# Antibody variants against an ANR family transcriptional regulator

The target is an ANR family transcriptional regulator from Enterobacterales.

Target sequence: MDKYHQFARIAVKAECDECYLTALQFWQKSIKTKEGYLHREWVNKRIEMCKNKIARKQKNSYQFYAK

Starting antibody Fv, with heavy (HC) and light (LC) chains each numbered sequentially: VH: EVQLVESGGGLVQPGGSLRLSCAASKFNLGVFGMNWVRQAPGKGLEWVGEIKSKEQGSTTHYAESVKGRFTISRDDSKNSLYLQMNSLKTEDTAVYYCARNHVNLDNNTGAGNGLSPWGQGTTVTVSS VL: DIVMTQTPLSLSVTPGQPASISCKSSQSVEDDADDLLLNWVLQKPGQSPQRLIYEASNRDSGVPDRFSGSGSGTDFTLKISRVEAEDVGVYYCMQTLGNPTFGQGTKLEIK

The predicted pose of the binder on its target:
């Protein structure tokens, strides 16, 4: 299995476990591979989704409850 | 403008105990791995230990020099990181910093590793 | 633990001149994604440490482009193309592949 698919499988499993920091990191690793460039539009969408989930955790856990 | 502020340093006798705190503002520290790093007077930086993010199970790891004596914990309700130091020795005298594992949220390239941001430090002096 | 060795340990530079700091690791700091988990940290006099470079060559936000990092495997270099007065301090390399470890530090002074 090439490095893109190795990293993408880890990222997908992390998403399923709601581990969005881990998912983000492995999607970011995957996009740097040669094959990852071929899938870059899809991978960039996953990265944005993970960033949004992380941002919601920041907002919901800290900012909303601190008010 | 995220910030880390350490507190709880002071003077303590050998064999004593002390608990350091690191308060985070403008970010939820449980989302990230967190670290303690120390610097003895006139010396370099030495990693003390870490606590992984909540999603990674909040597992802790320590430098050999402090294993069994120091404990790292996190209190999510206070958005604070702690370092419990027991059986203190004179060689534990240092400025103690907390630092966050870096995550690249600014762009889609590079996973972002290392420690950023760092706090301002709190001084621990272990002396008779 | 991975041992990080810096050279030189002290460096005195005339303003406007270049500076170069070497960092050597006892083993590769490259992860399974080919990322180099090597960082450069600056501690200015009286201040807490601040990150300059991550992943060997990426400048942190706000770091001037006169700072550049390079290297691979076990050999890494931080270069300052034109040293300025505000660059004084102690520079540490640090790896995060294993338990984080730091080099001994390189004190940069102005002549």
């Amino acid at each position: 299995m090439d490095k893109y698919h190795q990293f993408a499988r880890i990222a997908v499993k992390a998403e399923c476990d709601e581990c969005y920091l881990t998912a983000l990191q492995f999607w970011q690793k995957s996009i740097k591979t040669k094959e990852g460039y071929l899938h870059r539009e899809w991978v960039n969408k996953r990265i944005e989704m993970c960033k949004n989930k992380i941002a919601r955790k920041q907002k919901n856990s800290y900012q909303f409850y601190a008010k | 403008e995220v910030q880390l502020v350490e507190s709880g340093g002071g003077l303590v006798q050998p064999g004593g105990s002390l608990r350091l705190s690191c308060a985070a503002s403008k970010f939820n520290l449980g989302v990230f791995g967190m670290n303690w790093v120390r610097q003895a007077p006139g010396k370099g930086l030495e990693w003390v230990g870490e606590i992984k993010s909540k999603e990674q199970g909040s597992t802790t790891h320590y430098a050999e020099s402090v294993k069994g004596r120091f404990t790292i914990s996190r209190d999510d309700s206070k958005n604070s990181l702690y370092l419990q130091m027991n059986s203190l020795k004179t060689e534990d005298t240092a400025v103690y910093y907390c630092a966050r594992n870096h995550v690249n949220l600014d762009n889609n390239t590079g996973a972002g590793n290392g420690l950023s941001p760092w706090g301002q430090g709190t001084t621990v002096t272990v002396s008779s | 633990d991975i041992v990080m060795t810096q050279t030189p340990l002290s460096l005195s530079v005339t303003p406007g001149q270049p500076a170069s700091i070497s960092c050597k690791s006892s083993q590769s700091v490259e992860d399974d994604a080919d990322d180099l988990l090597l960082n450069w940290v600056l501690q200015k006099p009286g201040q807490s440490p601040q990150r300059l470079i991550y992943e060997a060559s990426n400048r942190d936000s706000g770091v001037p482009d006169r700072f550049s990092g390079s290297g691979s495997g076990t050999d890494f270099t931080l270069k300052i193309s034109r040293v300025e007065a505000e660059d004084v301090g102690v520079y540490y390399c640090m790896q995060t592949l294993g338990n984080p470890t730091f080099g001994q530090g390189t004190k940069l002074e102005i002549k």

All structures and outcomes here come from model predictions rather than experiments.

## HC asparagine 108 to glutamate

The starting design has no reliable pose, so Asn108's contacts are unknown. Does a negative charge here help?

Predicted binding stays about the same, and the pose remains uncertain. The starting design is kept.

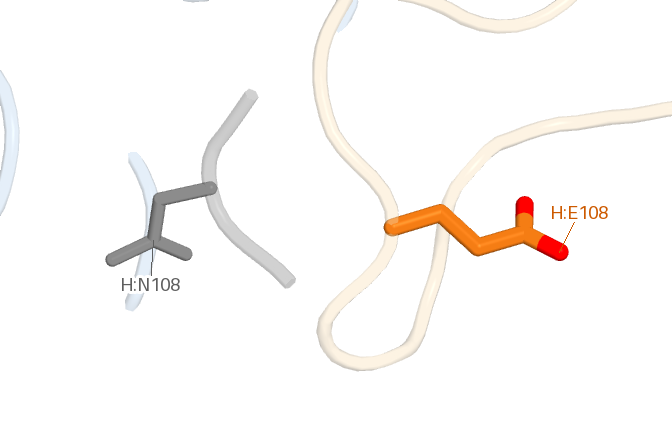
HC asparagine 108 (gray) to glutamate (orange), with the old binder laid onto the new pose and no target residue (otherwise blue) near enough to draw. Each close-up shows one of several predicted models, with close polar atoms joined by dashes; the text follows the consensus of the predictions, so the two can differ.

## HC phenylalanine 27 to leucine

Phe27, in CDR-H1, likewise has no assignable contacts. What does a smaller hydrophobic side chain do?

The variant is predicted to bind better and becomes the best design so far. A pose emerges in which Leu27 only grazes target Gln58 and Tyr62, so the benefit may come from how the loop sits.

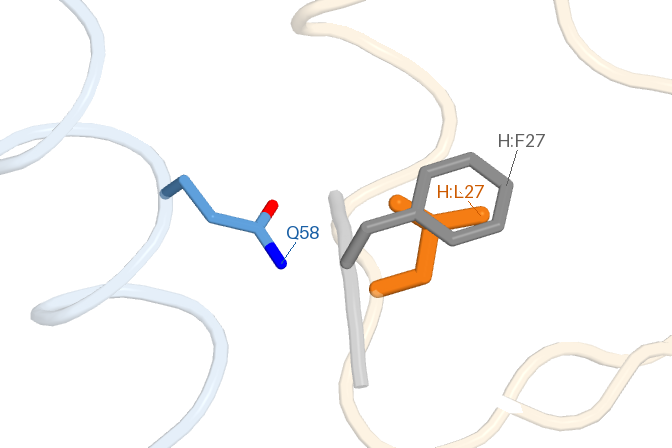
HC phenylalanine 27 to leucine, beside target Gln58.

## HC serine 53 to proline

Ser53, in CDR-H2, brushes target Leu21. How does proline compare?

The modelled interaction gets stronger, and the edit is carried forward. Pro53 rests against target Leu21, and hydrogen bonds form from HC Glu55 to target Thr22 and from the HC Asp106 backbone to target Lys51. HC Asn107, HC Asn108 and LC Asp31 lose contacts. Proline's compact, nonpolar ring probably suits the leucine while steadying the loop.

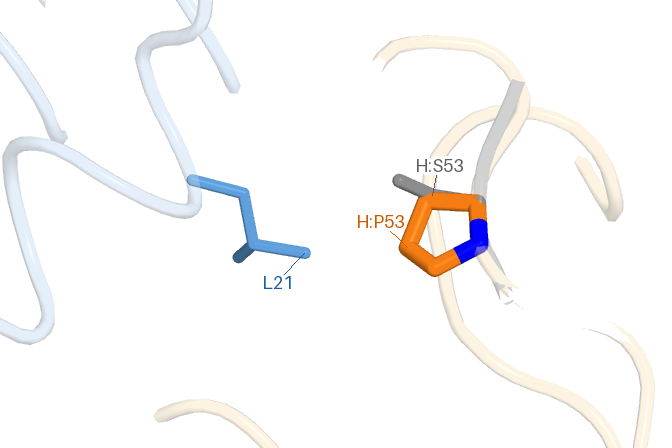
HC serine 53 to proline, beside target Leu21.

## HC lysine 26 to phenylalanine and asparagine 28 to histidine

Both backbones hydrogen-bond to target Gln58. Lys26 also lies against target Tyr62, while Asn28 contacts target Gln58 and hydrogen-bonds to target Ser61. What if both become rings?

This variant is predicted to bind worse and is set aside. Phe26 still touches target Tyr62 but loses its backbone bond, as does HC Asp106. His28 keeps its own but touches target Ser61 without bonding. The lost hydrogen bonds may be responsible, though neither edit can be singled out.

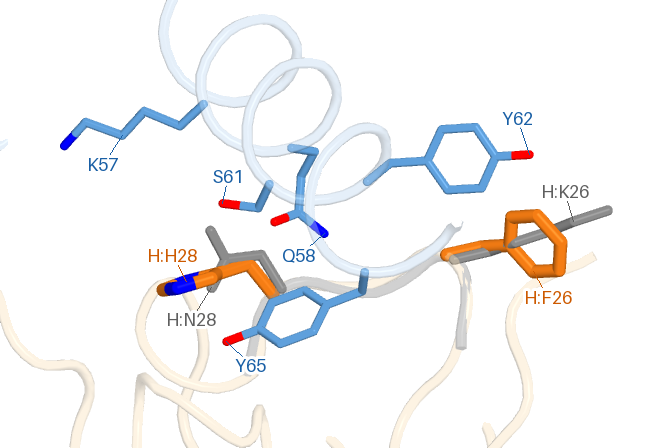
HC lysine 26 to phenylalanine and asparagine 28 to histidine, near target Gln58, Ser61 and Tyr62.

## HC proline 53 to leucine

Pro53 rests against target Leu21. How does a larger hydrophobic residue fare?

The modelled interaction gets far weaker, so proline stays. No dependable pose remains. Hydrophobicity alone seems insufficient here, and proline's size or backbone constraint probably matters.

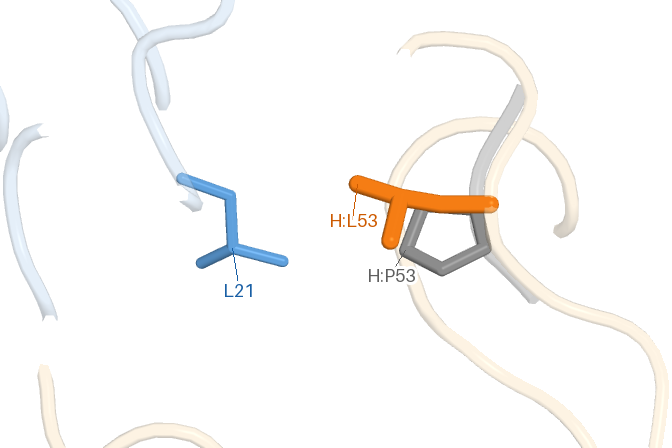
HC proline 53 to leucine, beside target Leu21.

## HC asparagine 108 to leucine

Asn108, in CDR-H3, now makes glancing contact with target Lys51. Does a nonpolar replacement matter?

Predicted binding is essentially unchanged, and asparagine stays. Leu108 lies against target Asn44, Ile47 and Glu48, but these added contacts bring no evident benefit.

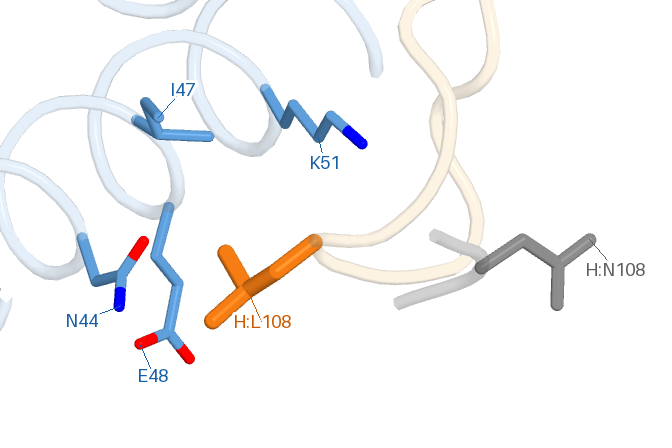
HC asparagine 108 to leucine, near target Asn44, Ile47, Glu48 and Lys51, with the old binder laid onto the new pose.

## LC aspartate 34 to tyrosine and aspartate 35 to threonine

In CDR-L1, Asp34 has no consistent target contact, while Asp35 forms a salt bridge with target Lys32. What follows when both charges go?

The variant is predicted to bind better and becomes the best design so far. Tyr34 skims target Lys3 and Lys32, Thr35 hydrogen-bonds to that same Lys32, and HC Leu105 gains contact with target Ala55. Removing charge may ease repulsion within this acidic loop, but each edit's share is unknown.

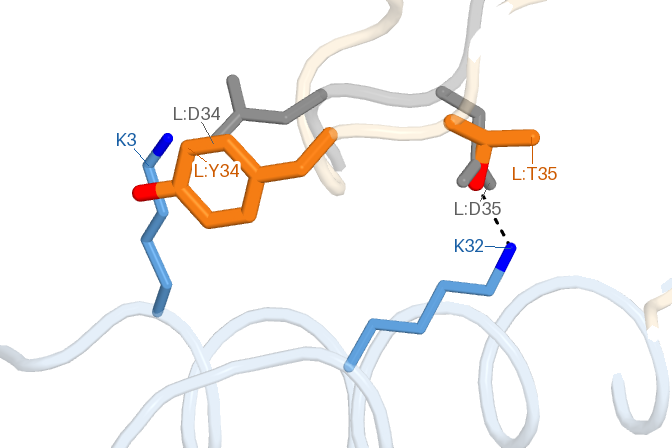
LC aspartate 34 to tyrosine and aspartate 35 to threonine, near target Lys3 and Lys32.

## HC phenylalanine 32 to isoleucine

Phe32 sits against target Ile54. What happens without its ring?

The modelled interaction holds about level, and phenylalanine is retained. Ile32 only brushes target Leu21 and Ile54. The HC Asn104 backbone gains a hydrogen bond to target Lys51 while HC Lys26 loses its bond to target Gln58, so the changes may offset each other.

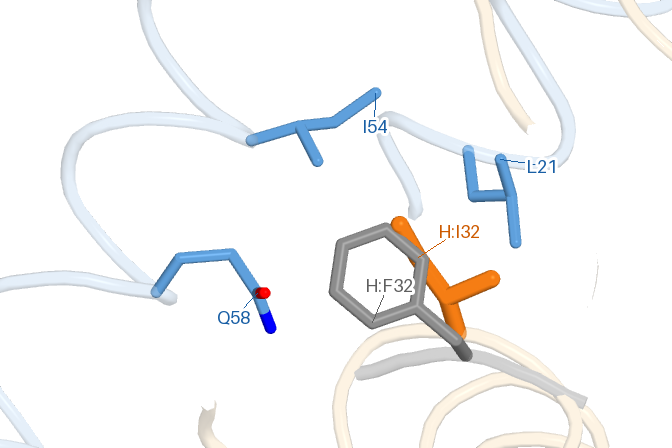
HC phenylalanine 32 to isoleucine, near target Leu21, Ile54 and Gln58.

## HC glutamate 55 to aspartate

Glu55 lies against target Cys19 and Leu21, hydrogen-bonding to the target backbone at Tyr20, Leu21 and Thr22 and to the Thr22 side chain. What does a shorter acid do?

It is predicted to bind worse, so glutamate stays. Asp55 keeps the target Cys19 contact and the backbone bonds at Tyr20 and Leu21, but loses the Thr22 bonds and Leu21 packing. With charge unchanged, shorter reach is the likely cause.

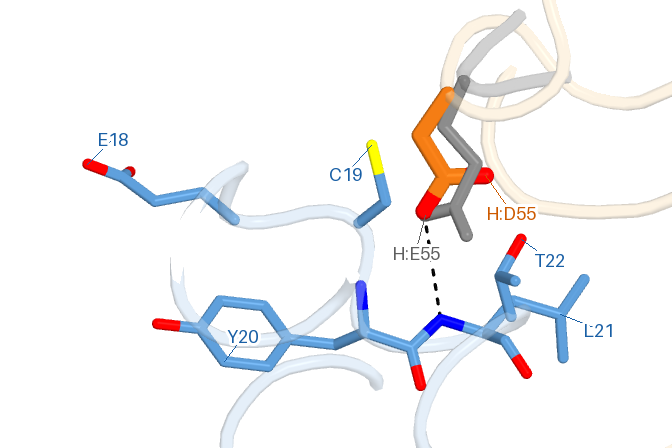
HC glutamate 55 to aspartate, beside target Glu18 through Thr22.

## HC asparagine 28 to leucine and valine 31 to glutamine

Asn28 hydrogen-bonds to target Gln58 and Ser61, and Val31 touches target Lys57. What if the polar and nonpolar roles trade places?

Predicted binding hardly moves, and neither edit is kept. Leu28 touches target Lys57 and Ser61 and retains the backbone bond to Gln58. Gln31 touches target Lys57 and hydrogen-bonds to Gln58, perhaps compensating for bonds lost at HC positions 26, 28 and 55.

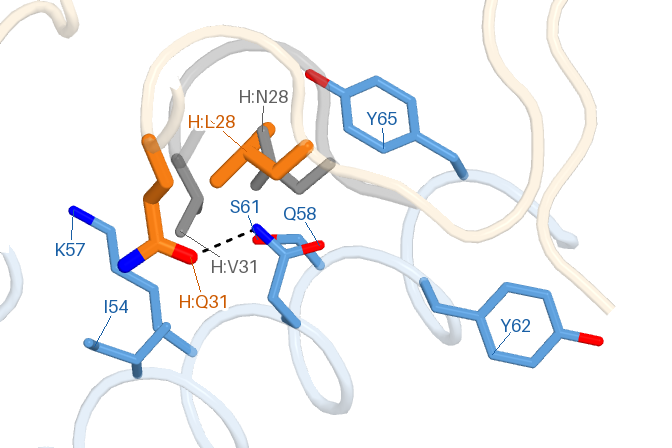
HC asparagine 28 to leucine and valine 31 to glutamine, near target Lys57, Gln58 and Ser61.

## HC glutamine 56 to tyrosine and LC alanine 33 to tyrosine

HC Gln56 hydrogen-bonds to target Thr22, and LC Ala33 sits against target Phe7 and Lys29. How do tyrosines fare here?

The variant is predicted to bind far worse and is dropped. Its pose is too uncertain to read. Either ring might crowd the interface, but the paired edits leave the cause open.

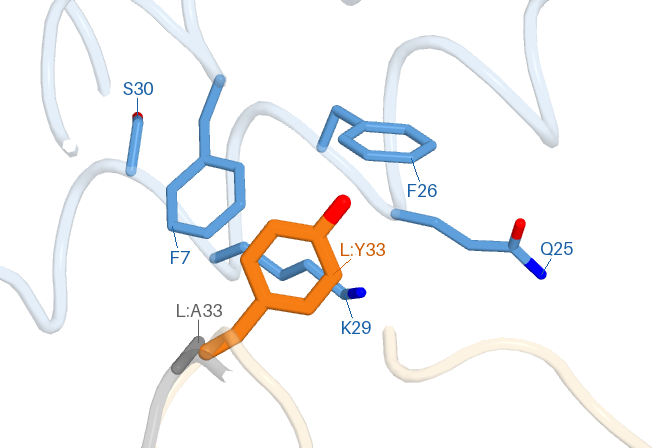
LC alanine 33 to tyrosine, near target Phe7, Gln25 and Lys29, with the variant laid onto the earlier design's pose.

## HC valine 31 to threonine and LC glutamate 55 to phenylalanine

HC Val31 touches target Lys57, and LC Glu55 forms a salt bridge with target Lys32. What comes of changing both?

The modelled interaction gets much weaker, and both edits are discarded. There is no trustworthy pose. Phenylalanine cannot form the salt bridge, a plausible cause, although threonine may contribute.

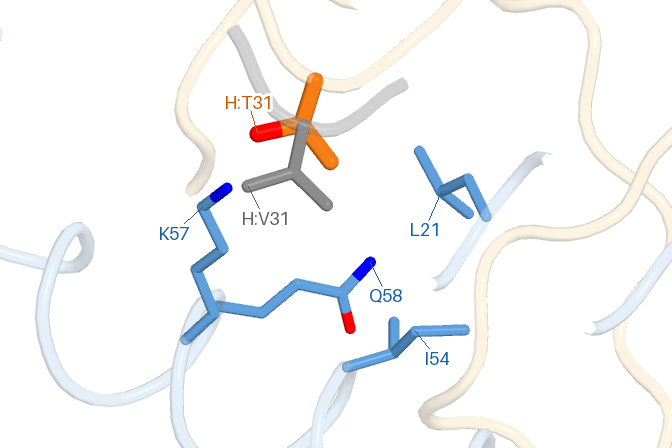
HC valine 31 to threonine, near target Ile54, Lys57 and Gln58.

## HC lysine 26 to tyrosine

Lys26 touches target Tyr62 and bonds through its backbone to target Gln58. What does a ring do here on its own?

This variant is predicted to bind about equally well, so lysine stays. Tyr26 keeps both contacts and reaches target Ala66, while the HC Asn104 backbone bonds to target Lys51. The tolerance may reflect a backbone bond that needs no particular side chain.

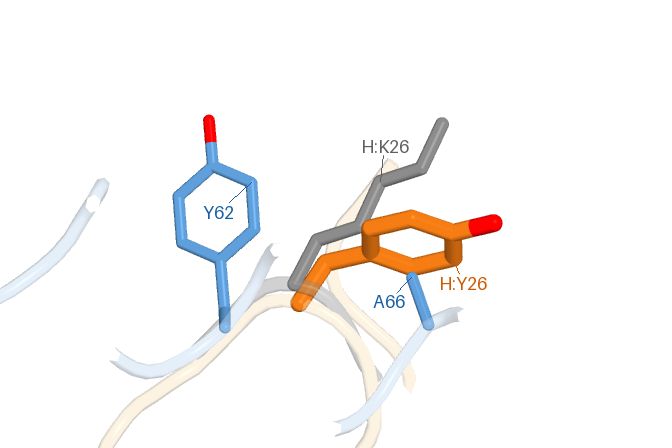
HC lysine 26 to tyrosine, beside target Tyr62 and Ala66.

## HC glutamate 55 to proline and alanine 111 to serine

Glu55 hydrogen-bonds along target Tyr20 to Thr22, and Ala111 touches target Gln28. How do proline and serine compare?

Predicted binding is far worse, and neither is adopted. No reliable pose is found. Proline cannot supply glutamate's hydrogen bonds, an explanation consistent with the aspartate variant, but serine's effect is not separated.

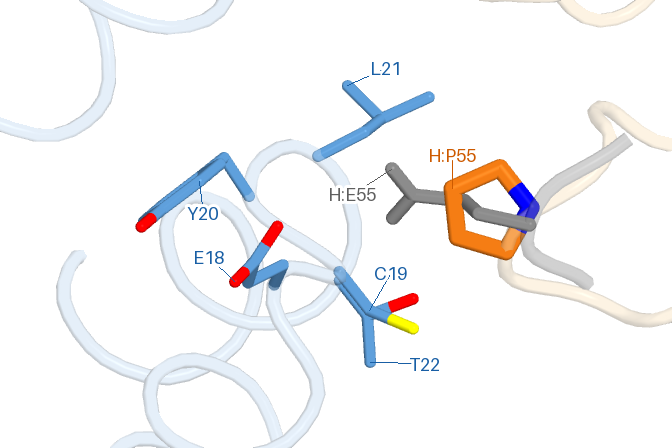
HC glutamate 55 to proline, beside target Glu18 through Thr22, with the variant laid onto the earlier design's pose.

## LC alanine 33 to phenylalanine

Ala33 contacts target Phe7 and Lys29. What happens when it alone becomes aromatic?

The modelled interaction gets far weaker, so alanine remains. Phe33 touches target Phe7 but no longer Lys29. Neighbouring LC Asp32 loses its contacts with target Lys3 and Phe7, and HC Asp106 its bond to target Lys51. The bulk probably displaces the loop, which would also fit the earlier tyrosine variant.

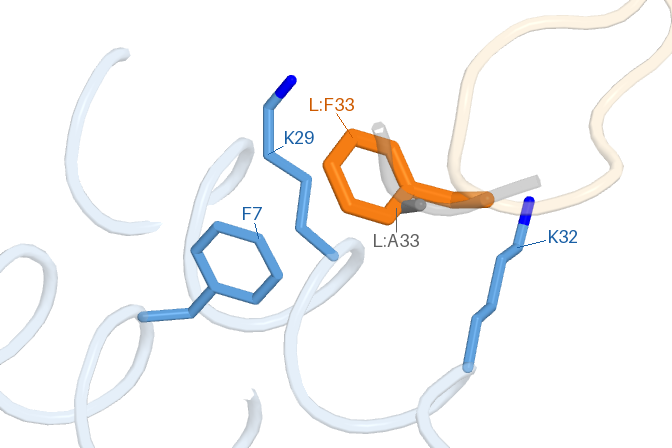
LC alanine 33 to phenylalanine, near target Phe7, Lys29 and Lys32.

## LC threonine 35 to isoleucine

Thr35 hydrogen-bonds to target Lys32. How does a similarly branched, nonpolar residue do?

The variant is predicted to bind worse, and threonine is kept. Ile35 rests against the lysine without a hydrogen bond, suggesting that this charged target residue prefers a polar partner.

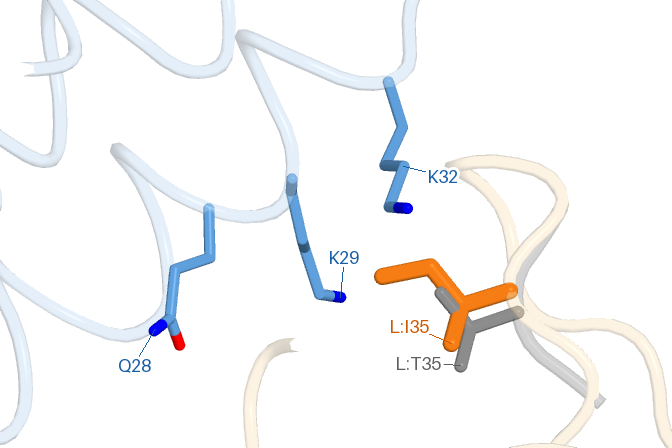
LC threonine 35 to isoleucine, near target Gln28, Lys29 and Lys32.

## The best design overall

The best design carries HC phenylalanine 27 to leucine, HC serine 53 to proline, LC aspartate 34 to tyrosine and LC aspartate 35 to threonine. It is predicted to bind far better than the start, with moderate confidence in the modelled interface.

Final sequence: VH: EVQLVESGGGLVQPGGSLRLSCAASKLNLGVFGMNWVRQAPGKGLEWVGEIKPKEQGSTTHYAESVKGRFTISRDDSKNSLYLQMNSLKTEDTAVYYCARNHVNLDNNTGAGNGLSPWGQGTTVTVSS VL: DIVMTQTPLSLSVTPGQPASISCKSSQSVEDDAYTLLLNWVLQKPGQSPQRLIYEASNRDSGVPDRFSGSGSGTDFTLKISRVEAEDVGVYYCMQTLGNPTFGQGTKLEIK

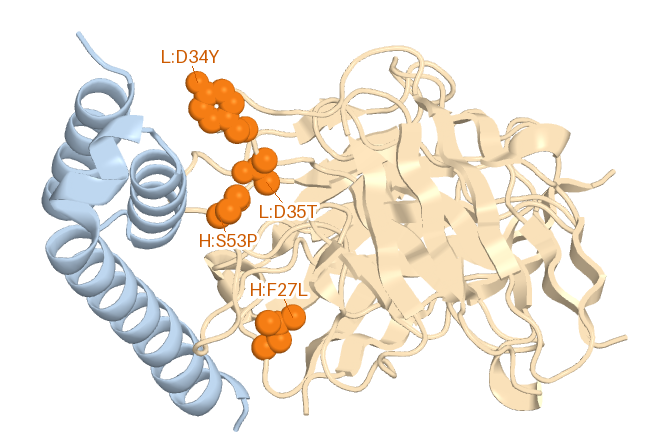
The final complex, with the target pale blue, the binder pale orange and side chains that differ from the start as orange spheres.

## What does this target want from a binder?

Around target Cys19 to Thr22, the predictions favor a compact proline at HC 53 and glutamate's hydrogen-bonding reach at HC 55. Around target Phe7, Lys29 and Lys32, they favor a small alanine at LC 33 and tyrosine at LC 34 paired with polar threonine at LC 35. LC Asp32 and LC Glu55 supply salt bridges to those lysines.

Along target Lys51 to Tyr62, HC Val31, Phe32 and Leu105 provide nonpolar packing, while HC Lys26, Asn28 and Asp106 provide backbone hydrogen bonds. Leucine is favored over phenylalanine at HC 27, and several nearby positions tolerate change without predicted gain.

The predictions argue against leucine at HC 53, a shorter acid at HC 55, an aromatic ring at LC 33 and a nonpolar side chain at LC 35. Overall, they favor close fit and well-placed hydrogen bonds over added bulk.